# Shaping an antibody against a LuxR-type helix-turn-helix protein

The target is a bacterial HTH LuxR-type domain-containing protein, possibly just one domain of it. Its site is a mostly helical surface that mixes hydrophobic patches with charged and polar side chains.

Target sequence: MQRPKLADAYARLTRRERQVLAWVAEGKTNAEIGHILETSTRTIAKHLEHIFEKLGVESRTAAARVVFEMRPKRDGRSRNPRKGSTRKRRP

Starting antibody Fv: VH: QVQLVQSGAEVKKPGSSVKVSCKSSGGDILMTVISWVRQAPGQGLDWMGGIIAVDDQTAYAQKFQGRVTISADIFSNTAYMELNSLTSEDTAVYFCARRPLGLKYDGMDVWGQGTTVTVSS VL: QSALTQPPAVSGTPGQRVTISCSGSDSIIGGNYINWYQQFPGTAPKLLIYSNNQRPSVVPDRFSGSKSGTSASLAISGLQSEDEAEYYCAASDRNSPYAVFGGGTQLTVL

Structure prediction before any mutation:
Amino acid sequence: MQRPKLADAYARLTRRERQVLAWVAEGKTNAEIGHILETSTRTIAKHLEHIFEKLGVESRTAAARVVFEMRPKRDGRSRNPRKGSTRKRRP
Amino acid sequence: QVQLVQSGAEVKKPGSSVKVSCKSSGGDILMTVISWVRQAPGQGLDWMGGIIAVDDQTAYAQKFQGRVTISADIFSNTAYMELNSLTSEDTAVYFCARRPLGLKYDGMDVWGQGTTVTVSS
Amino acid sequence: QSALTQPPAVSGTPGQRVTISCSGSDSIIGGNYINWYQQFPGTAPKLLIYSNNQRPSVVPDRFSGSKSGTSASLAISGLQSEDEAEYYCAASDRNSPYAVFGGGTQLTVL
């Protein structure tokens, strides 16, 4: 996904959806994110449904990869890095 | 190694504005708070404001409210501070600093090198 | 006027233990986490203590912090000449960008 298209997709997320997505990319479970954001696990799950729809992804791993692809390129890395993190996660 | 690299020194006239950049390398700013802290010659540290980069939430010290704007561009990994209506009292070194966002993080663990802004007629 | 009050200066001799106090209102100190910074002339501050009493791994264990009520303290044991610097307490809120610095304390090693 090219950087301008990522920026447009990210801009369509609400502030809460951006927070949820970022914590997902850090490998947090829905329960952990709910604790961090002072809301229920069910509420986090509903945010993720909206995030998936807005980003055009079908899985938690694909959503996390979107965050990785937003990062600036490091020297010597391809424009399509594989470090979209297979972080350990707990729903 | 995370580093914050700031834009170069500036000389400004009273009544003008300055915009200082703060680019992160070795780590992204997404899950961080970027703060701006200034230090006038011979004076202490003076927190101006900060931004949570992931959601653009800002806070400003009361003495700068209305004159300062802090922003972040997560795609260029750069934060900005713009200070308007400059006076000679704004002559200082301007630092950016980051702290990781999270339940156990509350300290500014990486600082920029500072940007000297001199306001003179 | 800073919302956090520090003594403007403290001194000690090599090998001694010195403390630097930081006091403020209940809302600022009691409700927030306290961090401490060291600054040498002409350089950026360096984080010494966060979360009241936690130390980054690169900071020697002779630096310690504490908080009680509306007061916080930085202690430096085994004082060394290289510890001569300006020291700042700060209060920060983990859930917002908010922070505030104390006025600073110049430590002189005699």

Every structure and binding outcome here comes from prediction, and none from measurement. Residues are numbered sequentially along each chain, rather than by an antibody scheme.

At the start, the heavy chain supplies the interface. CDR-H1 meets target A22, W23, E26 and R71, CDR-H2 meets target Y10, R15, R18 and Q19, and CDR-H3 meets target W23 and I36. A stretch of framework also makes contact. Each round tests a swap against the baseline, the best design so far.

## Round 1

Q: Does heavy-chain G102S favour or disfavour binding to the target?

A: It is predicted to disfavour binding and is dropped. This CDR-H3 glycine only grazes target W23, and the serine variant cannot be placed with confidence. The loop may need glycine's small size or backbone freedom.

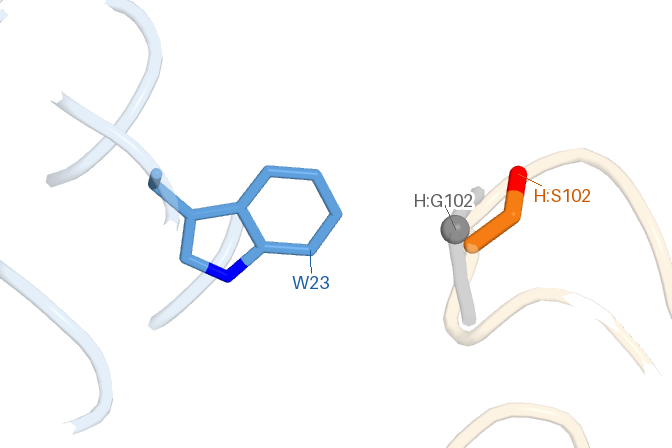
Heavy-chain G102S laid onto the earlier pose, with the old residue in gray, the new side chain in orange and target W23 in blue. These views use one predicted model apiece and draw its polar contacts as dashes; the text counts only contacts that most of the models share.

## Round 2

Q: Would heavy-chain G26D strengthen the antibody's grip?

A: No, the predicted grip weakens, so G26 stays. This CDR-H1 glycine brushes target R74. Aspartate might seem a natural partner for arginine, but no reliable binding arrangement emerges, perhaps because a side chain disturbs the loop.

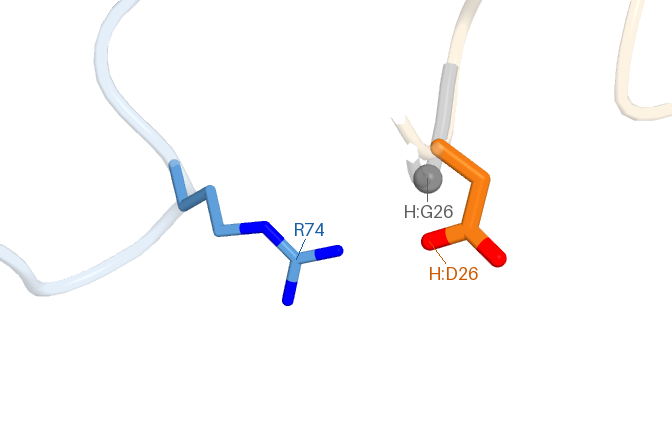
Heavy-chain G26D laid onto the earlier pose, beside target R74.

## Round 3

Q: How would you characterise the impact of heavy-chain G27T on the bound state?

A: The modelled bound state is destabilised, and the baseline stands. G27 also lightly touches target R74, while threonine leaves the docking uncertain. Its branched side chain may restrict a bend that glycine allows in CDR-H1.

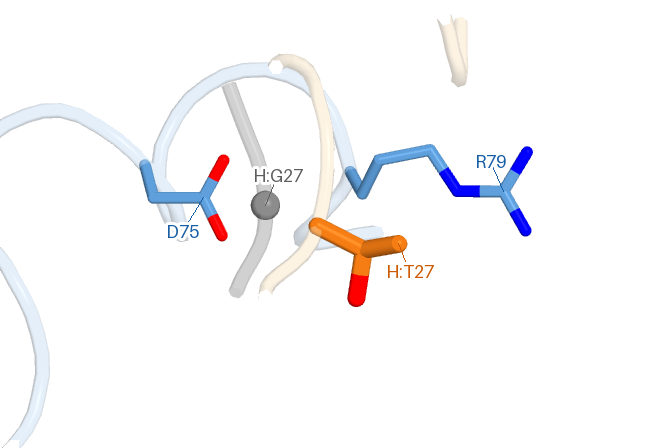
Heavy-chain G27T with target D75 and R79.

## Round 4

Q: Comment on whether heavy-chain L101K favours or disfavours binding.

A: It disfavours predicted binding and is discarded. The CDR-H3 leucine rests against target W23, whereas the lysine variant finds no convincing fit. A charged, flexible side chain is probably a poorer cover for that aromatic ring.

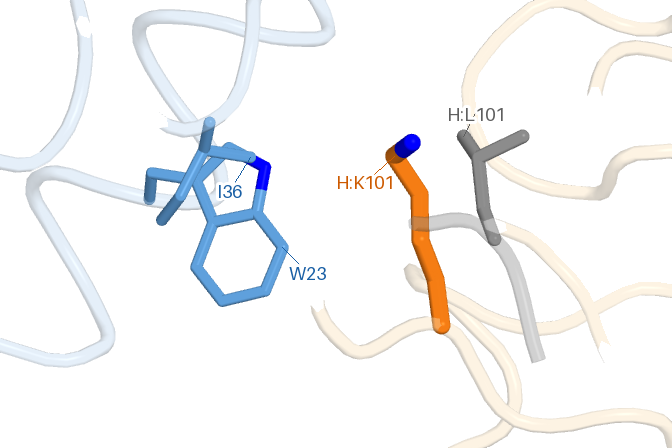
Heavy-chain L101K with target W23 and I36.

## Round 5

Q: Would heavy-chain V54N tighten the hold on the target?

A: No, the hold is expected to loosen, so valine remains. In CDR-H2, V54 lies against target R18 and has a backbone hydrogen bond with target Y10. With asparagine, placement becomes uncertain. A backbone bond needs no particular side chain, so the likelier problem is the loss of valine's nonpolar packing.

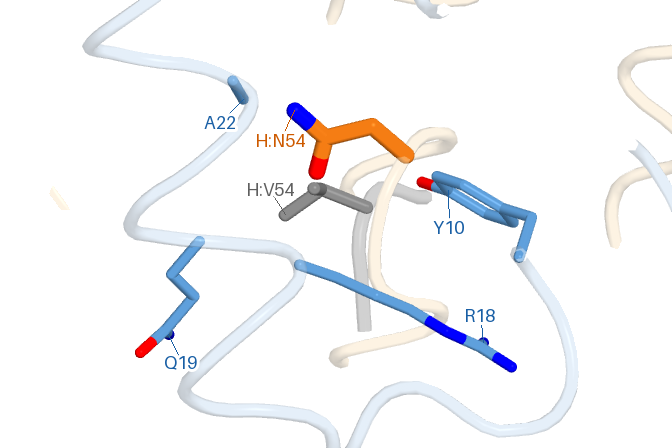
Heavy-chain V54N among target Y10, R18, Q19 and A22.

## Round 6

Q: What does heavy-chain D106Y do to the bound state?

A: The computed bound state is about as stable as before, and the swap is not kept. Neither residue at this CDR-H3 position engages the target steadily. Heavy-chain V54 gains packing against target Q19, without evident benefit.

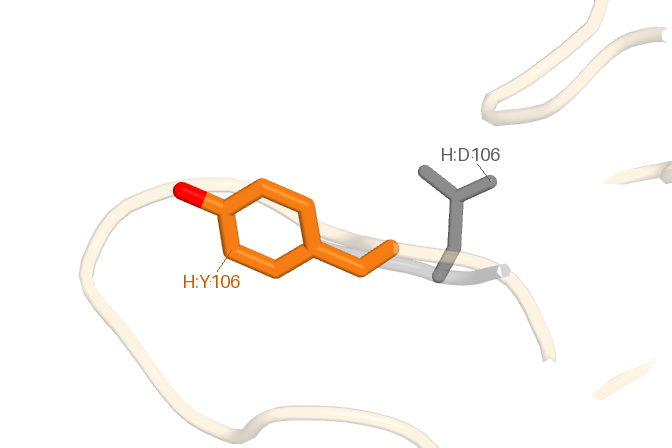
Heavy-chain D106Y, with no target residue near enough to draw.

## Round 7

Q: Is binding favoured or disfavoured by heavy-chain D28W?

A: Predicted binding is strongly favoured, and this becomes the baseline. The CDR-H1 aspartate packed against target R71 and formed a salt bridge with it. Tryptophan gives up the charge pair but spreads across target V67, M70, R71 and P72.

Burying this largely nonpolar patch under a broad ring plausibly outweighs a salt bridge that competes with water. Elsewhere, heavy-chain V54 gains contact with target Q19, and heavy-chain M31 loses contact with target E26.

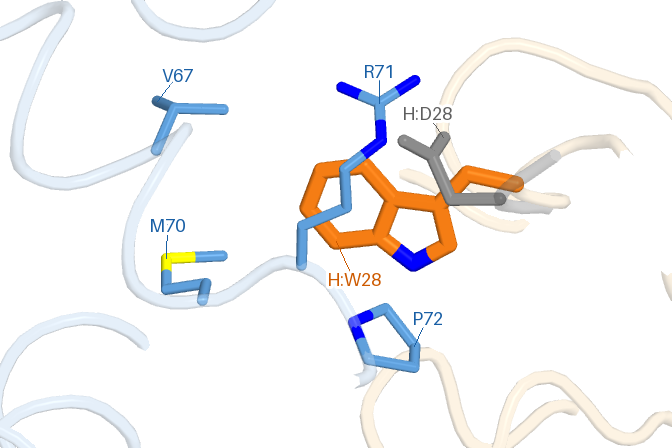
Heavy-chain D28W with target V67, M70, R71 and P72.

## Round 8

Q: Would heavy-chain M31F strengthen the grip?

A: No, it greatly weakens the modelled grip and is rejected. The CDR-H1 methionine sits against target A22 and W23, but phenylalanine yields no dependable arrangement. Both are hydrophobic, which suggests that the rigid ring has an unsuitable shape for this spot.

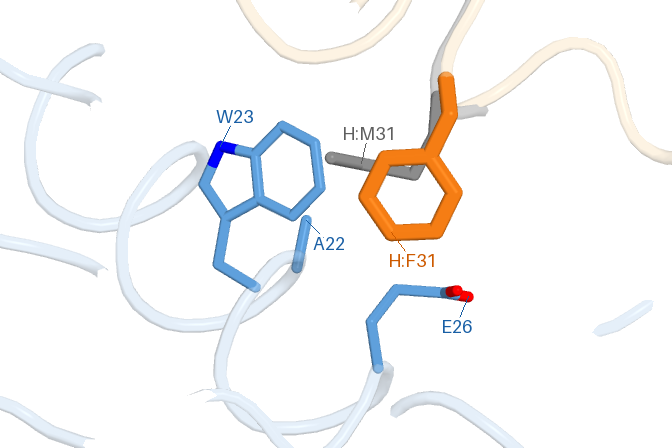
Heavy-chain M31F with target A22, W23 and E26.

## Round 9

Q: How does heavy-chain L103Y affect the bound state?

A: Its predicted stability is essentially unaltered, so L103 stays. This CDR-H3 leucine presses against target I36, while tyrosine merely skims target H35. The position seems to tolerate some change in packing.

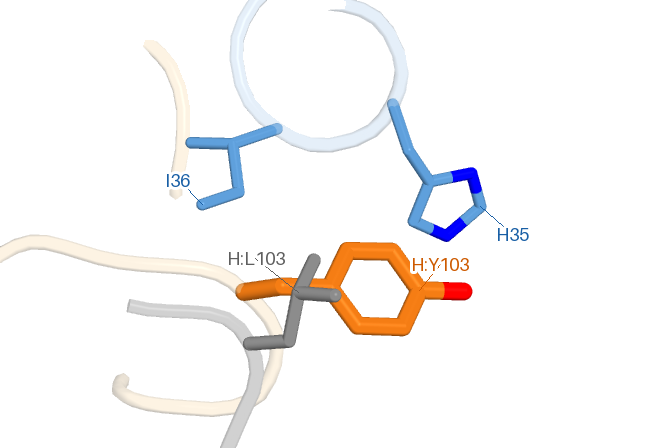
Heavy-chain L103Y beside target H35 and I36.

## Round 10

Q: Comment on whether heavy-chain I52R favours or disfavours binding.

A: It favours computed binding and joins D28W in the baseline. The CDR-H2 isoleucine had no lasting target contact, and arginine just reaches target Q19. A longer, polar side chain may suit that neighbourhood, though so light a touch does not fully explain the gain.

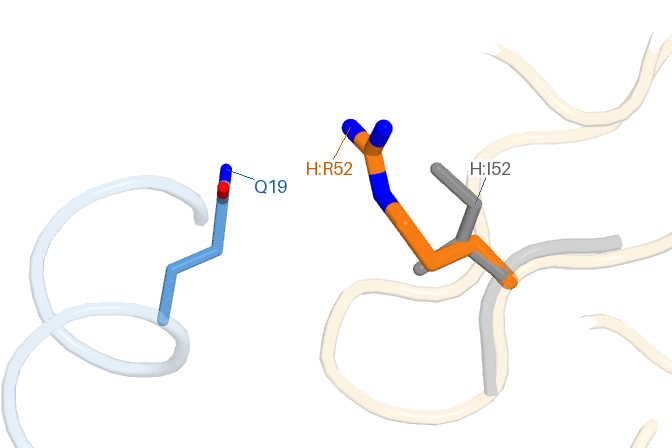
Heavy-chain I52R near target Q19.

## Round 11

Q: Would heavy-chain D55E give a firmer grip?

A: No, a weaker grip is predicted, and D55 is retained. Both residues at this CDR-H2 position lie against target R15 and Q19 and keep a backbone hydrogen bond with R15. Only aspartate also hydrogen-bonds to Q19. Glutamate has the same charge, but its extra carbon probably spoils that bond's geometry.

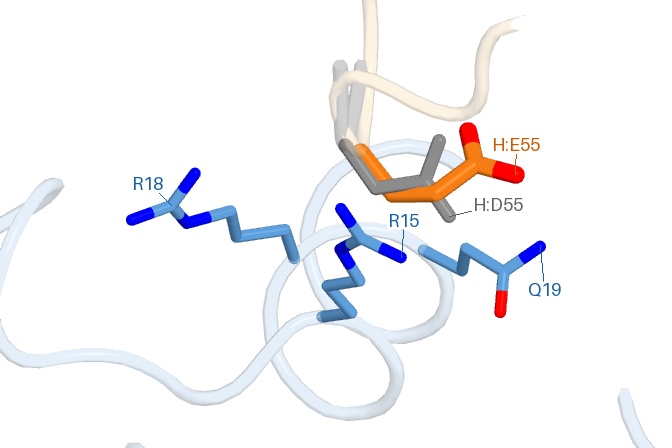
Heavy-chain D55E with target R15, R18 and Q19.

## Round 12

Q: How would you describe the effect of heavy-chain M31L on the bound state?

A: The modelled bound state is stabilised, making heavy-chain D28W/M31L/I52R the baseline. Methionine at this stage contacts target A22, W23 and E26, and leucine does likewise. Being less flexible, leucine may fill the space at a lower cost in lost motion. A hydrogen bond also appears between light-chain N95 and target E38.

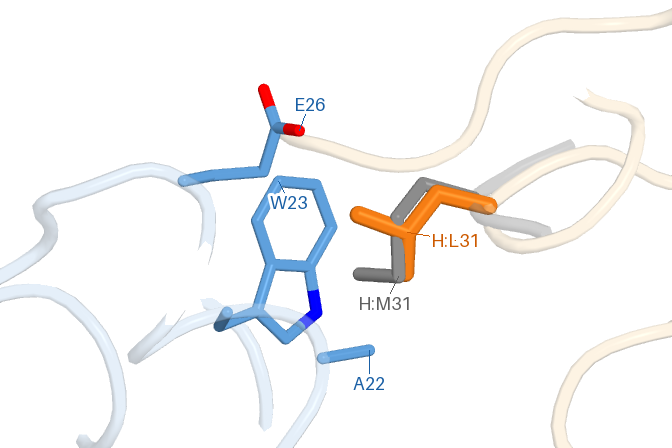
Heavy-chain M31L with target A22, W23 and E26.

## Round 13

Q: Does heavy-chain R52A favour or disfavour binding?

A: It strongly disfavours predicted binding, so arginine stays. Alanine loses the faint contact with target Q19, and light-chain N95 loses its bond to target E38. The penalty is large for such modest changes, so arginine may also support the loops or the local charge balance.

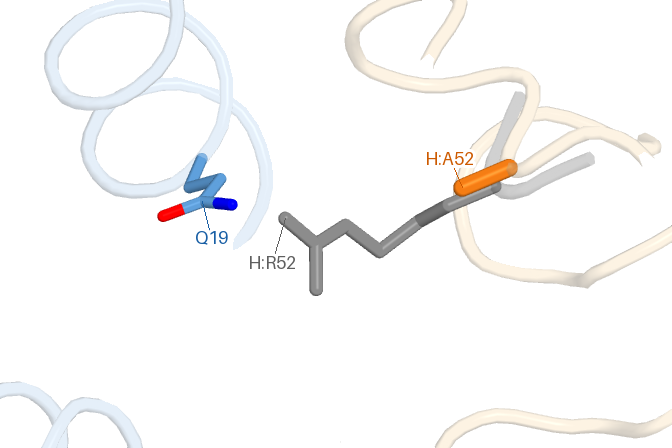
Heavy-chain R52A near target Q19.

## Round 14

Q: Would light-chain S92T strengthen the hold on the target?

A: No, computed binding stays roughly where it was, and the baseline is unchanged. Neither side chain at this CDR-L3 position makes steady target contact. The bond from light-chain N95 to target E38 disappears again, suggesting that its loss alone does not explain the previous round.

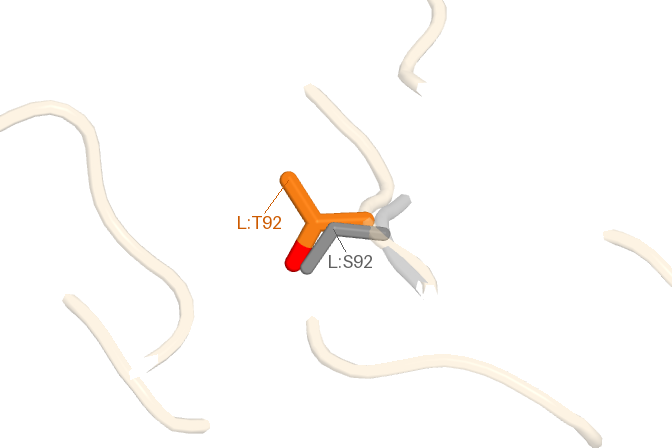
Light-chain S92T, with no target residue close enough to show.

## Round 15

Q: What is the impact of heavy-chain K104D on the bound state?

A: Predicted stability is much the same, and K104 remains. Neither lysine nor aspartate holds a target contact here, which probably explains why this part of CDR-H3 tolerates a charge reversal.

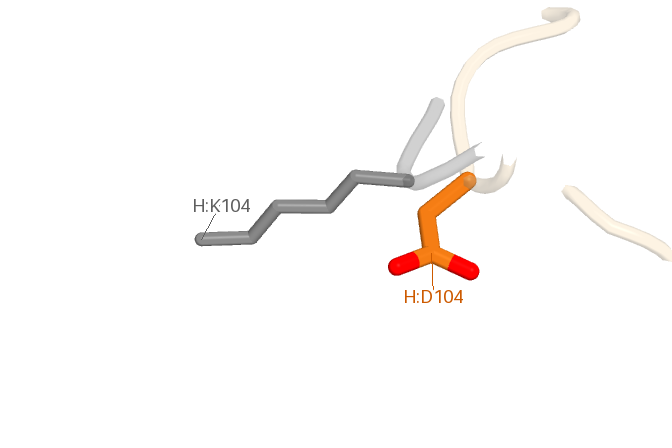
Heavy-chain K104D, with no target residue within drawing range.

## Round 16

Q: Does light-chain Q54K favour or disfavour binding?

A: It is predicted to do neither and is not carried forward. The antibody shifts on the target, but this CDR-L2 position has no persistent contact before or after.

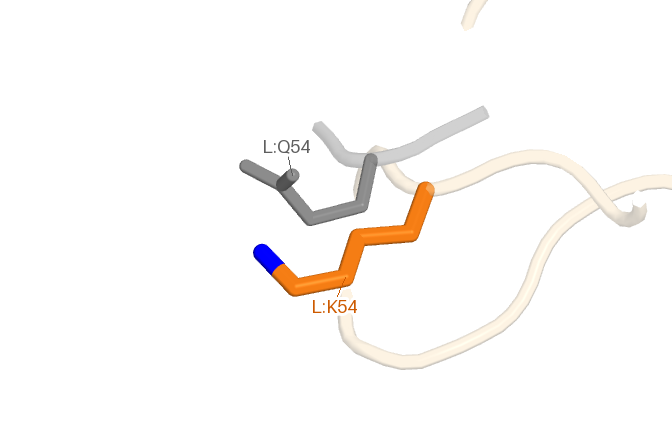
Light-chain Q54K, with no target residue near enough to appear.

## Round 17

Q: Would heavy-chain L31K strengthen the grip?

A: No, the expected grip is far weaker, so leucine stays. Lysine still lies against target A22 and W23 and replaces packing on target E26 with a salt bridge. Heavy-chain F75 even gains contact with target L6. The contacts alone do not explain the drop, but stripping water from a charge beside a hydrophobic patch may cost more than the bridge repays.

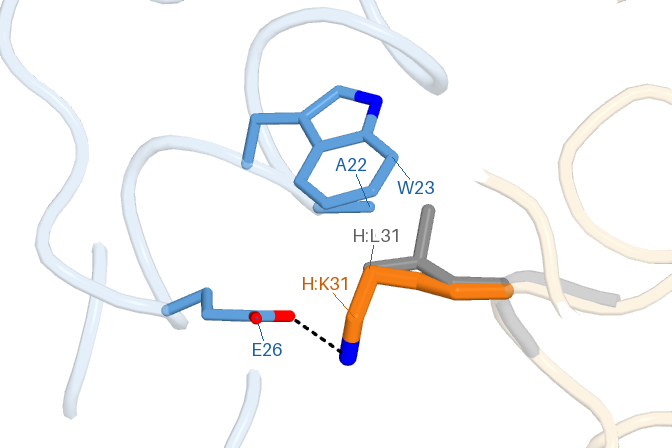
Heavy-chain L31K with target A22, W23 and E26.

## The resulting design

The best design carries heavy-chain D28W/M31L/I52R with the original light chain. It is predicted to bind far better than the start, and its interface is modelled with confidence.

Final sequence: VH: QVQLVQSGAEVKKPGSSVKVSCKSSGGWILLTVISWVRQAPGQGLDWMGGIRAVDDQTAYAQKFQGRVTISADIFSNTAYMELNSLTSEDTAVYFCARRPLGLKYDGMDVWGQGTTVTVSS VL: QSALTQPPAVSGTPGQRVTISCSGSDSIIGGNYINWYQQFPGTAPKLLIYSNNQRPSVVPDRFSGSKSGTSASLAISGLQSEDEAEYYCAASDRNSPYAVFGGGTQLTVL

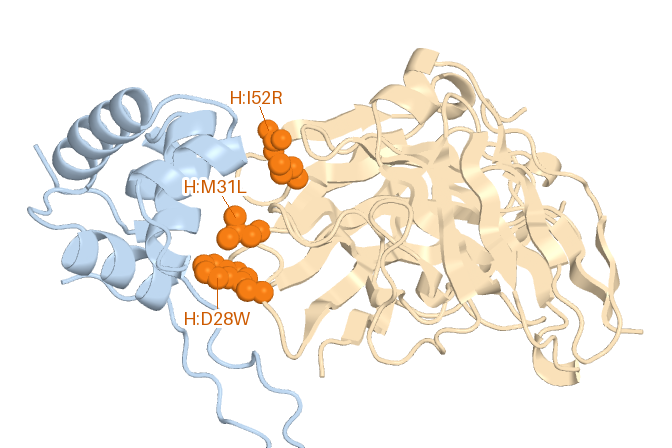
The whole final complex, with the target in pale blue, the antibody in pale orange and the side chains changed by heavy-chain D28W/M31L/I52R as orange spheres.

## What this target wants from a binder

The predictions favour well-shaped hydrophobic cover. A broad aromatic at heavy-chain 28 spans target V67, M70, R71 and P72. Leucine at heavy-chain 31 fits against target A22, W23 and E26, with heavy-chain L30 also on A22 and heavy-chain L101 on W23. The more tolerant heavy-chain L103 meets target H35 and I36. Heavy-chain framework residues I74, F75 and N77, none of them varied, add packing across target A7, Y10, M70 and P72.

Around target Y10, R15, R18 and Q19, the predictions favour a particular mix in the heavy chain: nonpolar V54, the short hydrogen-bonding D55 and the long, basic R52.

They argue against lysine at heavy-chain 31 or 101, phenylalanine at 31, alanine at 52, asparagine at 54 and glutamate at 55. Heavy-chain G26, G27 and G102 each fare better than the replacement tried. Swaps at positions that stay clear of the target change little, and a salt bridge is no guarantee of stronger predicted binding.